Target: RNA polymerase sigma-70 factor, sigma-E family, from Actinomycetes (possibly one domain of it).

Target sequence: MSDRPDEGYREYVDARLPALQRLAYLLCHDRHRADDLIQEALIKLYLRWDRARAASDLHAYARTTLVRTFLSERRTNWARRVVLVDRLPDEAATTDPDAASGVAVRAALATLPPRQRAVIVLRYYSDLSVEETGQTLGCAAGTVKSQTAKGLAALRRALPDVEPNGAATTRTRS

Starting binder, a nanobody: DVQLQESGGGLVQAGGSLRLSCAASGSISGFLITGWWRQAPGKEREFVARIAIGNLKRLADSVKGRFTISIDSAENTLALQMNRLKPEDTAVYYCFANNGDEYWGQGTQVTVSS

Structure prediction before any mutation:
């Protein structure tokens, strides 16, 4: 137990900020917006620190704070003010997806509506179950499942899966 | 930091099979993209296969139908099953992963004799 409330908070942030930054970057497709999101989430975490430190899973609480800040934030102004920052420059430089860099994957994620993007990131990057994702987002499991299906369909169009040759498939681009 | 360690390479006759594994020091499910590249002597490194977020797989045309890529969550490993190997598959195979930062293994040699 920390002798000062801010020591426990600072210790947590020092240990976990990189993980939160990575998550914020996947939710926001540019670093300035991700930094703004992190700052807003960290302020909320500080103001709620007594509740956060009492939670059974502090990092899950912080992650929930971050994701809900992303979604509940009426960020219509940042979407309107900011064109695609970084202008997807790696996309312009190559004709094939850069399989190692993740640029194409981040660009594809950026095309998803915010809630679909959050669901995909929580389910597959944060490895949360349908139930845990629903708890994080404050929505029913059915909503998580439907948003997952829609998000994966959109990603599949942007990052096509390759089926083995000779498979009987009628799949076309969609 | 994440460290990637490949295993499973070796010498095999044409038509044979090998299974490559890549162990990660952190959770393999926390990657945006993970996969395999290879480099033959005197050639540039080339893409083999990858899994992106959402279990979205892609294989290079040269290996479609022969190679399969998968993640084993229980063992926290990325695997490449290579069937019907050809001499032109001879290369050093590198595991890679990206969780926001890019990581590469040191490589494992696969040699396919005719």
């Amino acid at each position: 137990m920390s002798d000062r409330p801010d020591e426990g908070y600072r210790e947590y942030v020092d240990a976990r900020l990189p993980a939160l930054q990575r998550l914020a970057y996947l939710l926001c497709h540019d670093r300035h917006r991700a930094d703004d999101l992190i700052q807003e989430a960290l302020i909320k975490l500080y103001l709620r620190w007594d509740r956060a430190r009492a939670a059974s899973d502090l990092h899950a609480y912080a992650r929930t704070t971050l994701v809900r800040t992303f979604l509940s934030e009426r960020r219509t102004n940042w979407a309107r003010r900011v064109v695609l920052v970084d202008r997807l420059p790696d996309e312009a430089a190559t004709t094939d997806p850069d399989a190692a860099s993740g640029v194409a994957v981040r660009a594809a994620l950026a095309t998803l509506p915010p809630r679909q993007r959050a669901v995909i990131v929580l389910r597959y990057y944060s490895d949360l179950s349908v139930e845990e994702t629903g708890q994080t987002l404050g929505c029913a499991a059915g909503t998580v499942k439907s948003q997952t299906a829609k998000g994966l369909a959109a990603l599949r169009r942007a990052l096509p899966d390759v089926e083995p040759n000779g498979a009987a498939t009628t799949r076309t681009r969609s | 930091d994440v460290q990637l360690q490949e295993s499973g390479g070796g010498l095999v006759q044409a038509g044979g099979s090998l299974r490559l594994s890549c162990a990660a020091s952190g959770s393999i499910s926390g990657f945006l993209i993970t996969g395999w590249w290879r480099q033959a002597p005197g050639k540039e490194r080339e893409f083999v296969a990858r899994i992106a977020i959402g279990n979205l797989k892609r294989l290079a045309d040269s290996v479609k139908g022969r190679f399969t890529i998968s993640i084993d969550s229980a063992e926290n490993t990325l695997a490449l099953q290579m069937n019907r190997l050809k001499p032109e598959d001879t290369a050093v195979y590198y595991c890679f992963a990206n969780n926001g930062d890019e990581y590469w293994g040191q490589g494992t040699q696969v040699t396919v004799s005719s």

No laboratory measurements were used: every structure and every effect on binding described here is a computational prediction, and whether any of these designs really binds is unknown. Residues are numbered sequentially along each chain.

## Round 1: S29Y/F96L

In the starting binder, S29 in CDR1 rests against the target's D127, and F96 in CDR3 sits against the target's A100. S29Y swaps a small polar side chain for a large aromatic one; F96L swaps an aromatic side chain for a smaller greasy one. Should the S29Y/F96L variant be considered a predicted downgrade from the best design so far?

Result: Yes, a downgrade, and a large one by prediction. The starting binder remains the best design so far. The model finds no reliable placement for the variant, so neither new side chain can be given a contact. The bulk of tyrosine at 29 may be hard to fit, but the two mutations are not separated.

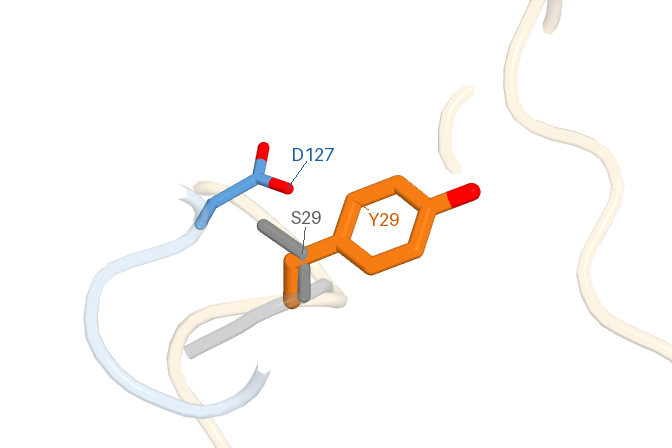
S29Y laid onto the earlier design's pose, with the old side chain in gray, the new one in orange and the target's D127 in blue. Throughout, dashed lines are the polar contacts of just the one model drawn; the text counts only contacts that most of the models share.

## Round 2: L59Y/N98Y

L59 in CDR2 only grazes the target's V162. N98 in CDR3 does more: its side chain hydrogen-bonds to the backbone of the target's S101. Both become tyrosine. Claim: the L59Y/N98Y variant and the best design so far are predicted to bind the target about equally. True or false?

Result: False; the variant is predicted to bind far worse, and the best design so far is unchanged. No trustworthy pose emerges. A likely contributor is N98Y, since tyrosine is much larger than asparagine and may not fit where the smaller side chain made its hydrogen bond.

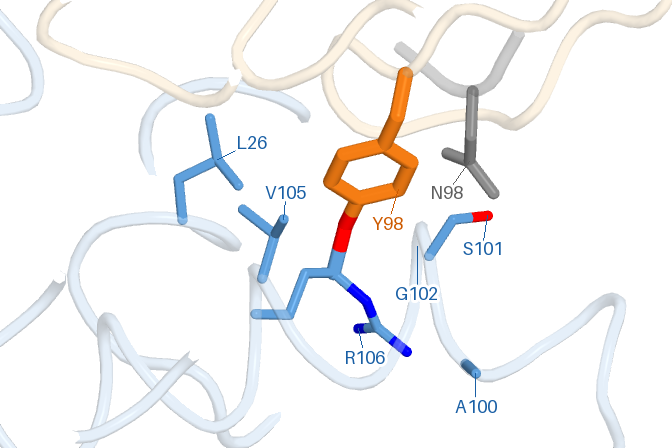
N98Y, with the target's S101, A100, G102 and V105 among the residues drawn.

## Round 3: G30S/N55G

Both positions touch the target lightly: G30 in CDR1 brushes Y125, and N55 in CDR2 brushes Y124. G30S adds a small polar side chain, while N55G removes one altogether. Categorise G30S/N55G by its predicted effect: affinity-enhancing, affinity-reducing, or affinity-neutral.

Result: Affinity-reducing, strongly so in the prediction. The best design so far stays in place. The modelled complex loses its definition, and such slight starting contacts do not explain so large a drop. Glycine does make a backbone more flexible, which might matter at 55, but this round cannot show it.

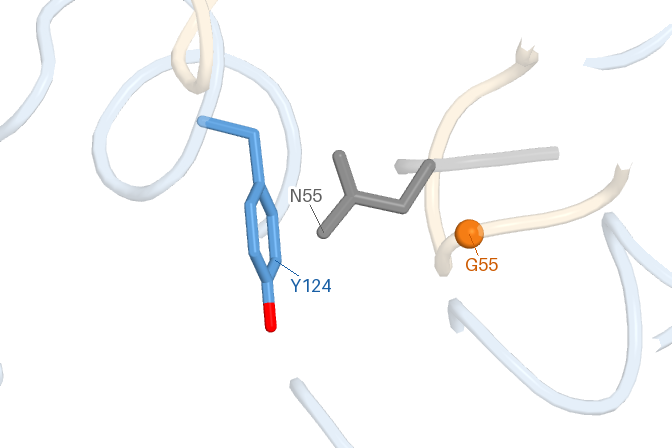
N55G, with the target's Y124.

## Round 4: L32I/A52I/N99I

L32 in CDR1 is buried against the target's L26, G102, V105 and R106. A52 in CDR2 lightly touches V105 and L159. N99 in CDR3 hydrogen-bonds to Y125 through its backbone, not its side chain. All three become isoleucine. If L32I/A52I/N99I were made, would predicted binding to the target suffer?

Result: Yes, predicted binding would suffer badly, and none of the three mutations is kept. The variant has no dependable pose. L32I is a mild change, greasy for greasy at the same size. The added bulk at 52 or the loss of a polar side chain at 99 seems a likelier source of trouble, though the round does not tell them apart.

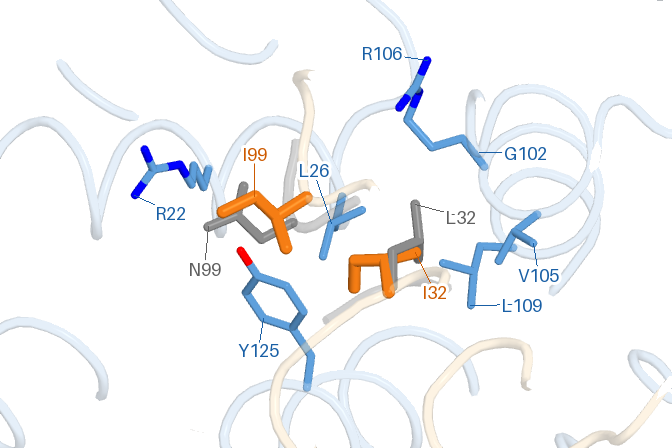
L32I and N99I laid onto the earlier design's pose, with the target's R22, L26, V105 and Y125 among the residues drawn.

## Round 5: I33K/L56A/L59I

I33 in CDR1 sits against the target's V105. L56 in CDR2 covers L155 and R156, and L59 grazes V162. The mutations put a positive charge at 33, trim 56 to a small side chain, and reshape 59 while keeping it greasy. Will I33K/L56A/L59I let the binder engage the target more strongly, by prediction?

Result: No, much less strongly, as modelled. The best design so far carries on unaltered. The binder can no longer be placed with confidence. The probable reason is lost greasy contact: lysine brings a charge to a spot facing a valine, and alanine covers less surface than leucine.

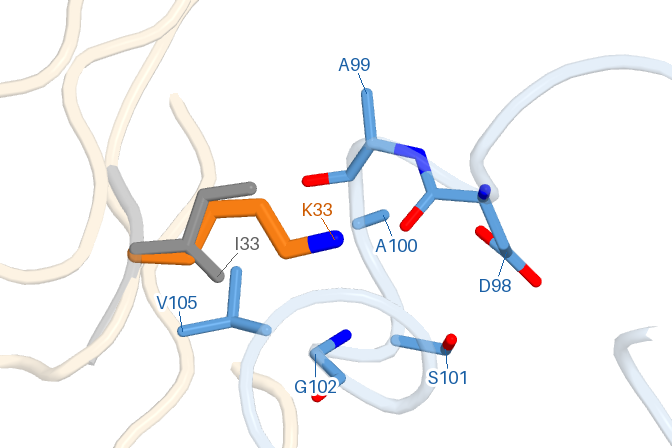
I33K laid onto the earlier design's pose, with the target's V105, G102 and S101 among the residues drawn.

## Round 6: G30R/I33L/T34M

G30 lightly touches the target's Y125, I33 rests on V105, and T34, also in CDR1, has no steady contact with the target. G30R introduces a long, positively charged side chain, I33L exchanges one greasy side chain for another of the same size, and T34M replaces a small polar side chain with a longer greasy one. Should I expect G30R/I33L/T34M to boost predicted binding?

Result: No, expect a decline, and a steep one in the prediction. The best design so far is retained. No convincing pose is found. I33L is the gentlest of the three changes, so the size and charge of arginine at 30 may weigh more, but the contacts do not settle it.

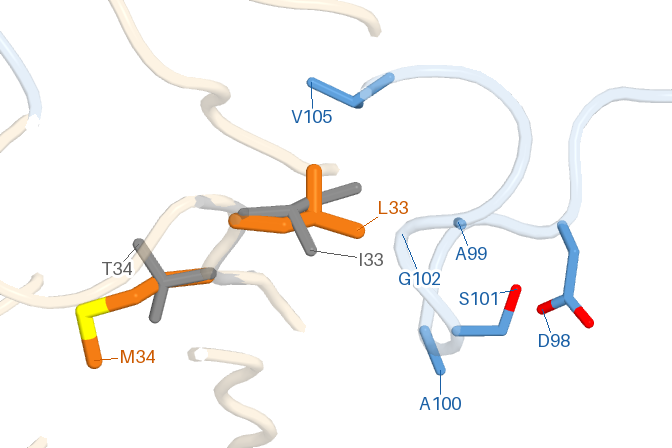
I33L and T34M laid onto the earlier design's pose, with the target's V105, G102 and S101 among the residues drawn.

## Round 7: L32P/R50T/E102L

L32 packs among the target's L26, G102, V105 and R106. R50 in CDR2 skims L159 and P160, and E102 in CDR3 skims S101. The mutations bring in a proline at 32, a short polar side chain at 50 and a greasy one at 102. Would the L32P/R50T/E102L variant be a predicted downgrade from the best design so far?

Result: Yes, a downgrade, again by a wide margin in the prediction, so nothing is carried forward. The placement of the variant is unreliable. L32P is a plausible culprit: proline is smaller than leucine and stiffens the backbone, at a position with several greasy contacts. The other two mutations could also contribute.

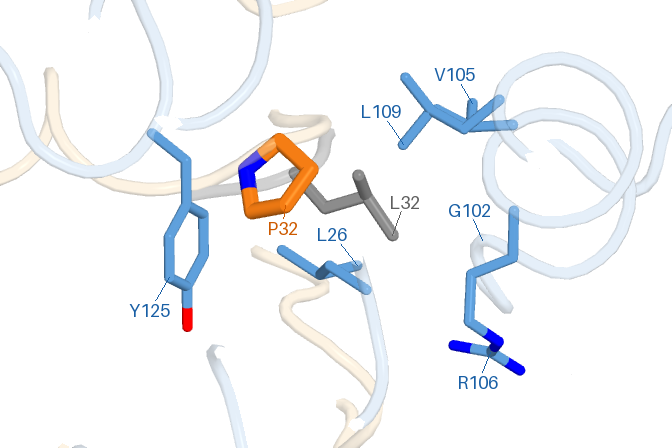
L32P laid onto the earlier design's pose, with the target's L26, G102, V105 and R106 among the residues drawn.

## Round 8: I53M/L56N/D101Q

I53 in CDR2 is surrounded by the target's L109, I120, Y124 and Y125. L56 lies against L155 and R156. D101 in CDR3 forms a salt bridge with R22. Claim: with methionine at 53, asparagine at 56 and glutamine at 101, the variant is predicted to bind about as well as the best design so far. True or false?

Result: False; the variant is predicted to bind far worse, and the best design so far stands. No firm pose survives. Glutamine has no charge, so D101Q cannot keep the salt bridge with R22, which probably hurts. L56N also puts a polar group where a greasy one was, so the blame may be shared.

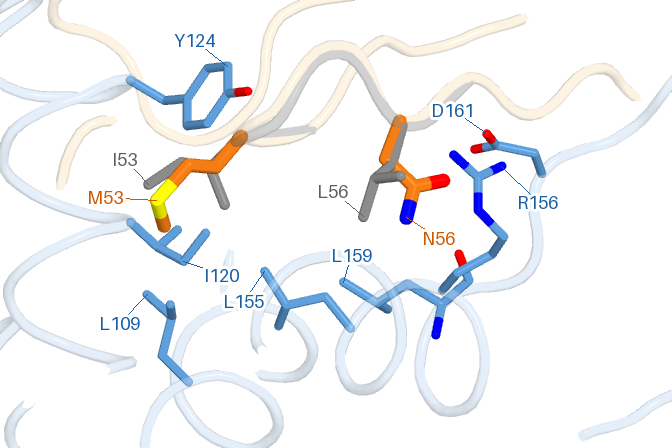
I53M and L56N laid onto the earlier design's pose, with the target's L109, I120, Y124 and L155 among the residues drawn.

## Round 9: S29D/G30D/G54V

S29 rests against the target's D127, G30 brushes Y125, and G54 in CDR2 brushes Y124 and L152. Two neighboring positions gain negative charges, and 54 gains a branched greasy side chain. Categorise S29D/G30D/G54V by predicted effect: affinity-enhancing, affinity-reducing, or affinity-neutral.

Result: Affinity-reducing, with a large predicted loss. The best design so far is kept. The model does not commit to a pose. The likely problem is charge: an aspartate at 29 would face the target's own aspartate, D127, and like charges repel. The effect of G54V cannot be separated out.

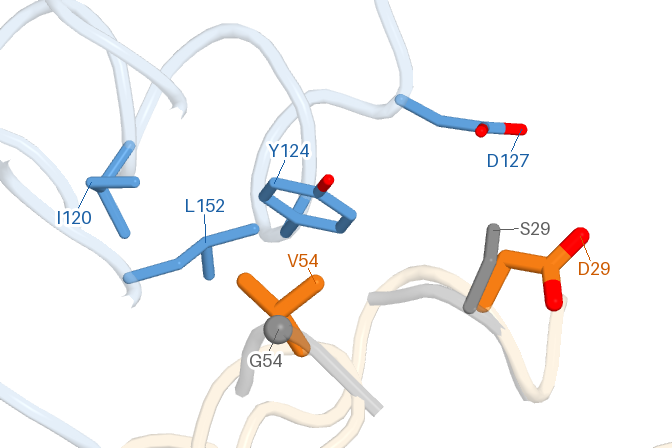
G54V and S29D laid onto the earlier design's pose, with the target's I120, Y124, D127 and L152.

## Round 10: G30Y/R50L/L56K

G30 makes slight contact with the target's Y125, R50 does the same with L159 and P160, and L56 covers L155 and R156. The mutations add a large aromatic side chain at 30, remove a positive charge at 50 and add one at 56. If G30Y/R50L/L56K were made, would predicted binding suffer?

Result: Yes, it would suffer heavily according to the model, and the best design so far is untouched. The pose is again uncertain. L56K offers a reasonable explanation, since it replaces a greasy side chain with a positive one beside R156, which is positive too. G30Y may add to the trouble.

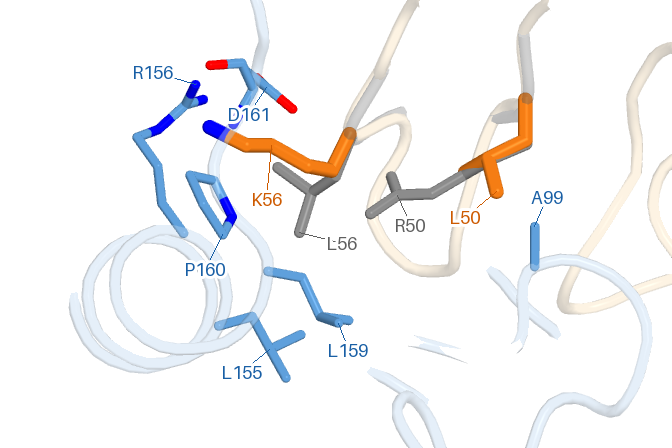
L56K and R50L laid onto the earlier design's pose, with the target's L155, R156, L159 and P160 among the residues drawn.

## Round 11: S29W/G30R/L32N

All three positions are in CDR1. S29 lies against the target's D127, G30 touches Y125 lightly, and L32 fills a space lined by L26, G102, V105 and R106. They become tryptophan, arginine and asparagine. Will S29W/G30R/L32N let the binder engage the target more strongly, by prediction?

Result: No, far less strongly, as predicted. None of these mutations is adopted. The loop's modelled position cannot be trusted. L32N probably matters, because asparagine is polar and a poor match for L26 and V105. Two much bulkier side chains nearby may add to the damage.

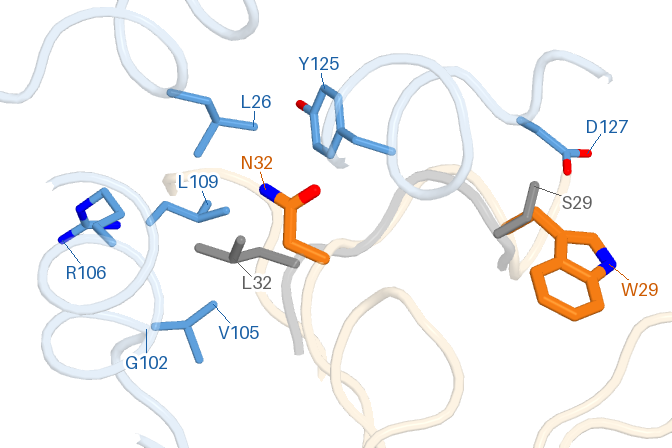
L32N and S29W laid onto the earlier design's pose, with the target's L26, V105, R106 and D127 among the residues drawn.

## Round 12: L56A/L59A/N99D

L56 lies over the target's L155 and R156, L59 just reaches V162, and the backbone of N99 hydrogen-bonds to Y125. Two leucines are cut back to alanine, and 99 gains a negative charge. Should I expect L56A/L59A/N99D to boost predicted binding?

Result: No, expect a decline, a severe one in the prediction. The best design so far remains the starting binder. No settled pose is recovered. The two alanines leave less greasy surface to cover L155 and V162, a probable part of the loss. Any role for N99D is unresolved.

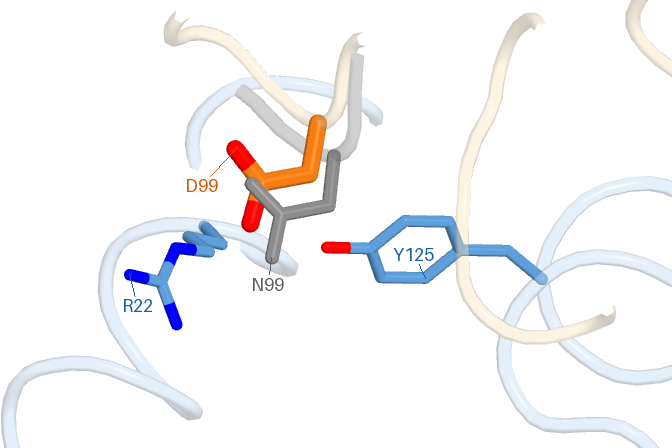
N99D laid onto the earlier design's pose, with the target's R22 and Y125.

## Round 13: S29N/L59M

S29 rests on the target's D127, and L59 has a marginal contact with V162. S29N keeps a polar side chain but lengthens it; L59M keeps a greasy one but makes it more flexible. Is the S29N/L59M variant a predicted downgrade from the best design so far?

Result: Yes, a plain downgrade by prediction, and the best design so far does not change. This time there is a pose to read, somewhat shifted. N29 still lies against D127, but M59 has no steady contact, and the backbone hydrogen bond from N99 to Y125 is gone. That lost bond is a likely part of the cost.

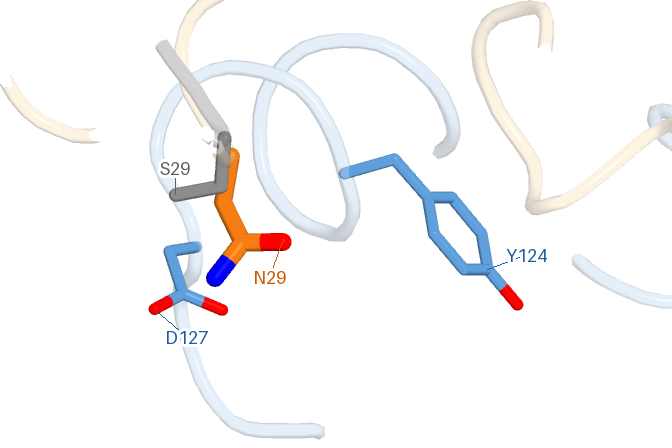
S29N, with the target's Y124 and D127.

## Round 14: A52I/F96I

A52 lightly touches the target's V105 and L159, while F96 sits against A100. A52I enlarges a small side chain; F96I replaces an aromatic ring with a branched greasy group. Claim: the A52I/F96I variant and the best design so far are predicted to bind about equally. True or false?

Result: False; the variant is predicted to bind plainly worse, so the starting binder is still the best design so far. The binder settles into a different pose. I52 now presses against Y124 and Y125, but I96 has no steady contact. Presumably the greasy contact gained at 52 does not make up for the rearrangement.

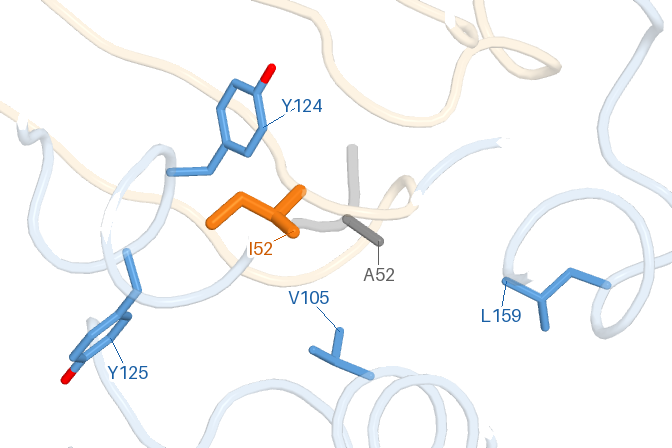
A52I, with the target's V105, Y124, Y125 and L159.

## Round 15: L32I/N99Q

L32 packs against the target's L26, G102, V105 and R106, and N99 holds Y125 through a backbone hydrogen bond. L32I changes only the shape of a greasy side chain; N99Q lengthens a polar one. Categorise L32I/N99Q by predicted effect: affinity-enhancing, affinity-reducing, or affinity-neutral.

Result: Affinity-enhancing, a plain gain by prediction. Both mutations are carried forward, and this variant becomes the best design so far. The pose shifts: I32 keeps L26, G102 and V105 and trades R106 for Y125, while Q99 now lies against R22. The backbone bond to Y125 and the contact of I53 with Y125 are lost. The longer side chain at 99 may help by reaching R22, though the pair is not separated.

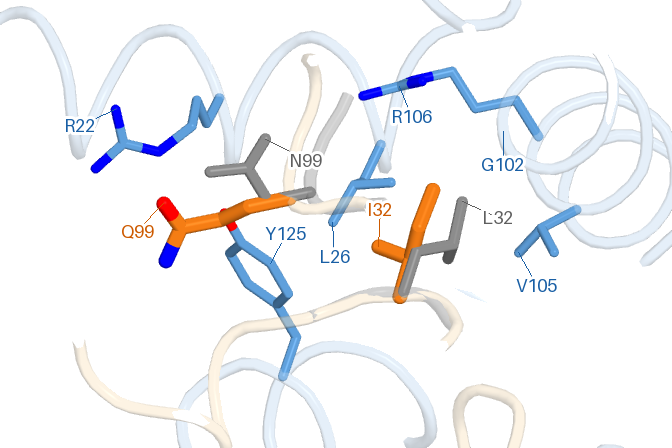
L32I and N99Q, with the old binder laid onto the new pose and the target's R22, L26, V105 and Y125 among the residues drawn.

## Round 16: S29G/F96L/E102L

In the new best design so far, all three positions have only slight contacts: S29 with the target's Y124, Y125 and D127, F96 with S101, and E102 with P97 and S101. S29G removes a side chain, F96L shrinks one, and E102L trades a negative charge for a greasy group. If S29G/F96L/E102L were made, would predicted binding suffer?

Result: No, predicted binding would actually improve, again plainly. All three mutations are kept, alongside L32I and N99Q. L96 and L102 both now pack against A100, W37 joins them there, F47 reaches D98, and I33 gains G102 while losing S101. I32 gives up Y125, and G29 has no steady contact. More greasy surface around A100 is the likely reason, but no single mutation can claim the gain.

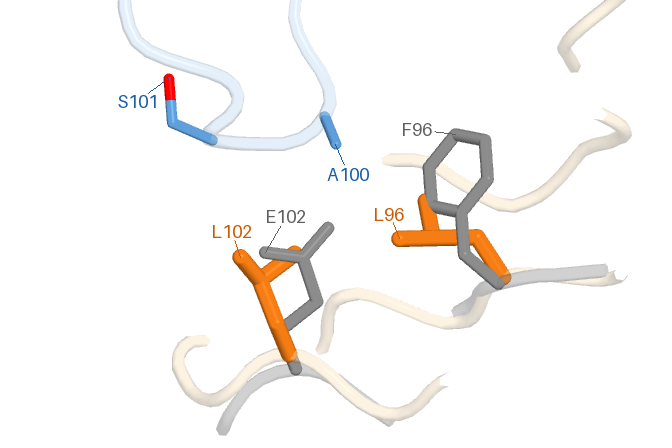
E102L and F96L, with the old binder laid onto the new pose and the target's A100 and S101.

## Which design ends up best?

The round 16 variant is the overall best. It differs from the starting binder by S29G, L32I, F96L, N99Q and E102L, and is predicted to be far better, with a confident modelled pose.

Final sequence: DVQLQESGGGLVQAGGSLRLSCAASGSIGGFIITGWWRQAPGKEREFVARIAIGNLKRLADSVKGRFTISIDSAENTLALQMNRLKPEDTAVYYCLANQGDLYWGQGTQVTVSS

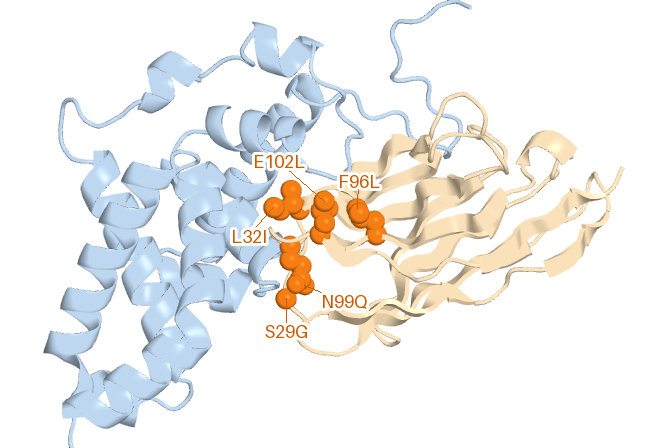
The whole final complex, with the target in pale blue, the binder in pale orange and the side chains that differ from the start as orange spheres.

## What does this target want from a binder?

The predictions favor greasy side chains at 32, 33, 53 and 56, facing the target's L26, V105, L109, I120 and L155. Polar or charged replacements at 32, 33 and 56 appear only in losing rounds, always with other mutations. Around A100, leucine at 96 and 102 suits the final design, supported by W37. Yet both leucines also appear in earlier losing combinations, so their value may depend on their partners.

Polar contacts matter too. The final model keeps D101 paired with R22, R58 paired with D98, and the N98 side chain bonded to the backbone of A100 and S101. A negative charge at 101, a positive one at 58 and asparagine at 98 are therefore the safer choices. Glutamine at 99 belongs to both improvements, and in the final pose its backbone again bonds to Y125.

The predictions advise against bulk or negative charge at 29, where glycine is in the best design, and against replacing G30, L59 or the small A52. These cautions are tentative, because every such mutation was tried in company.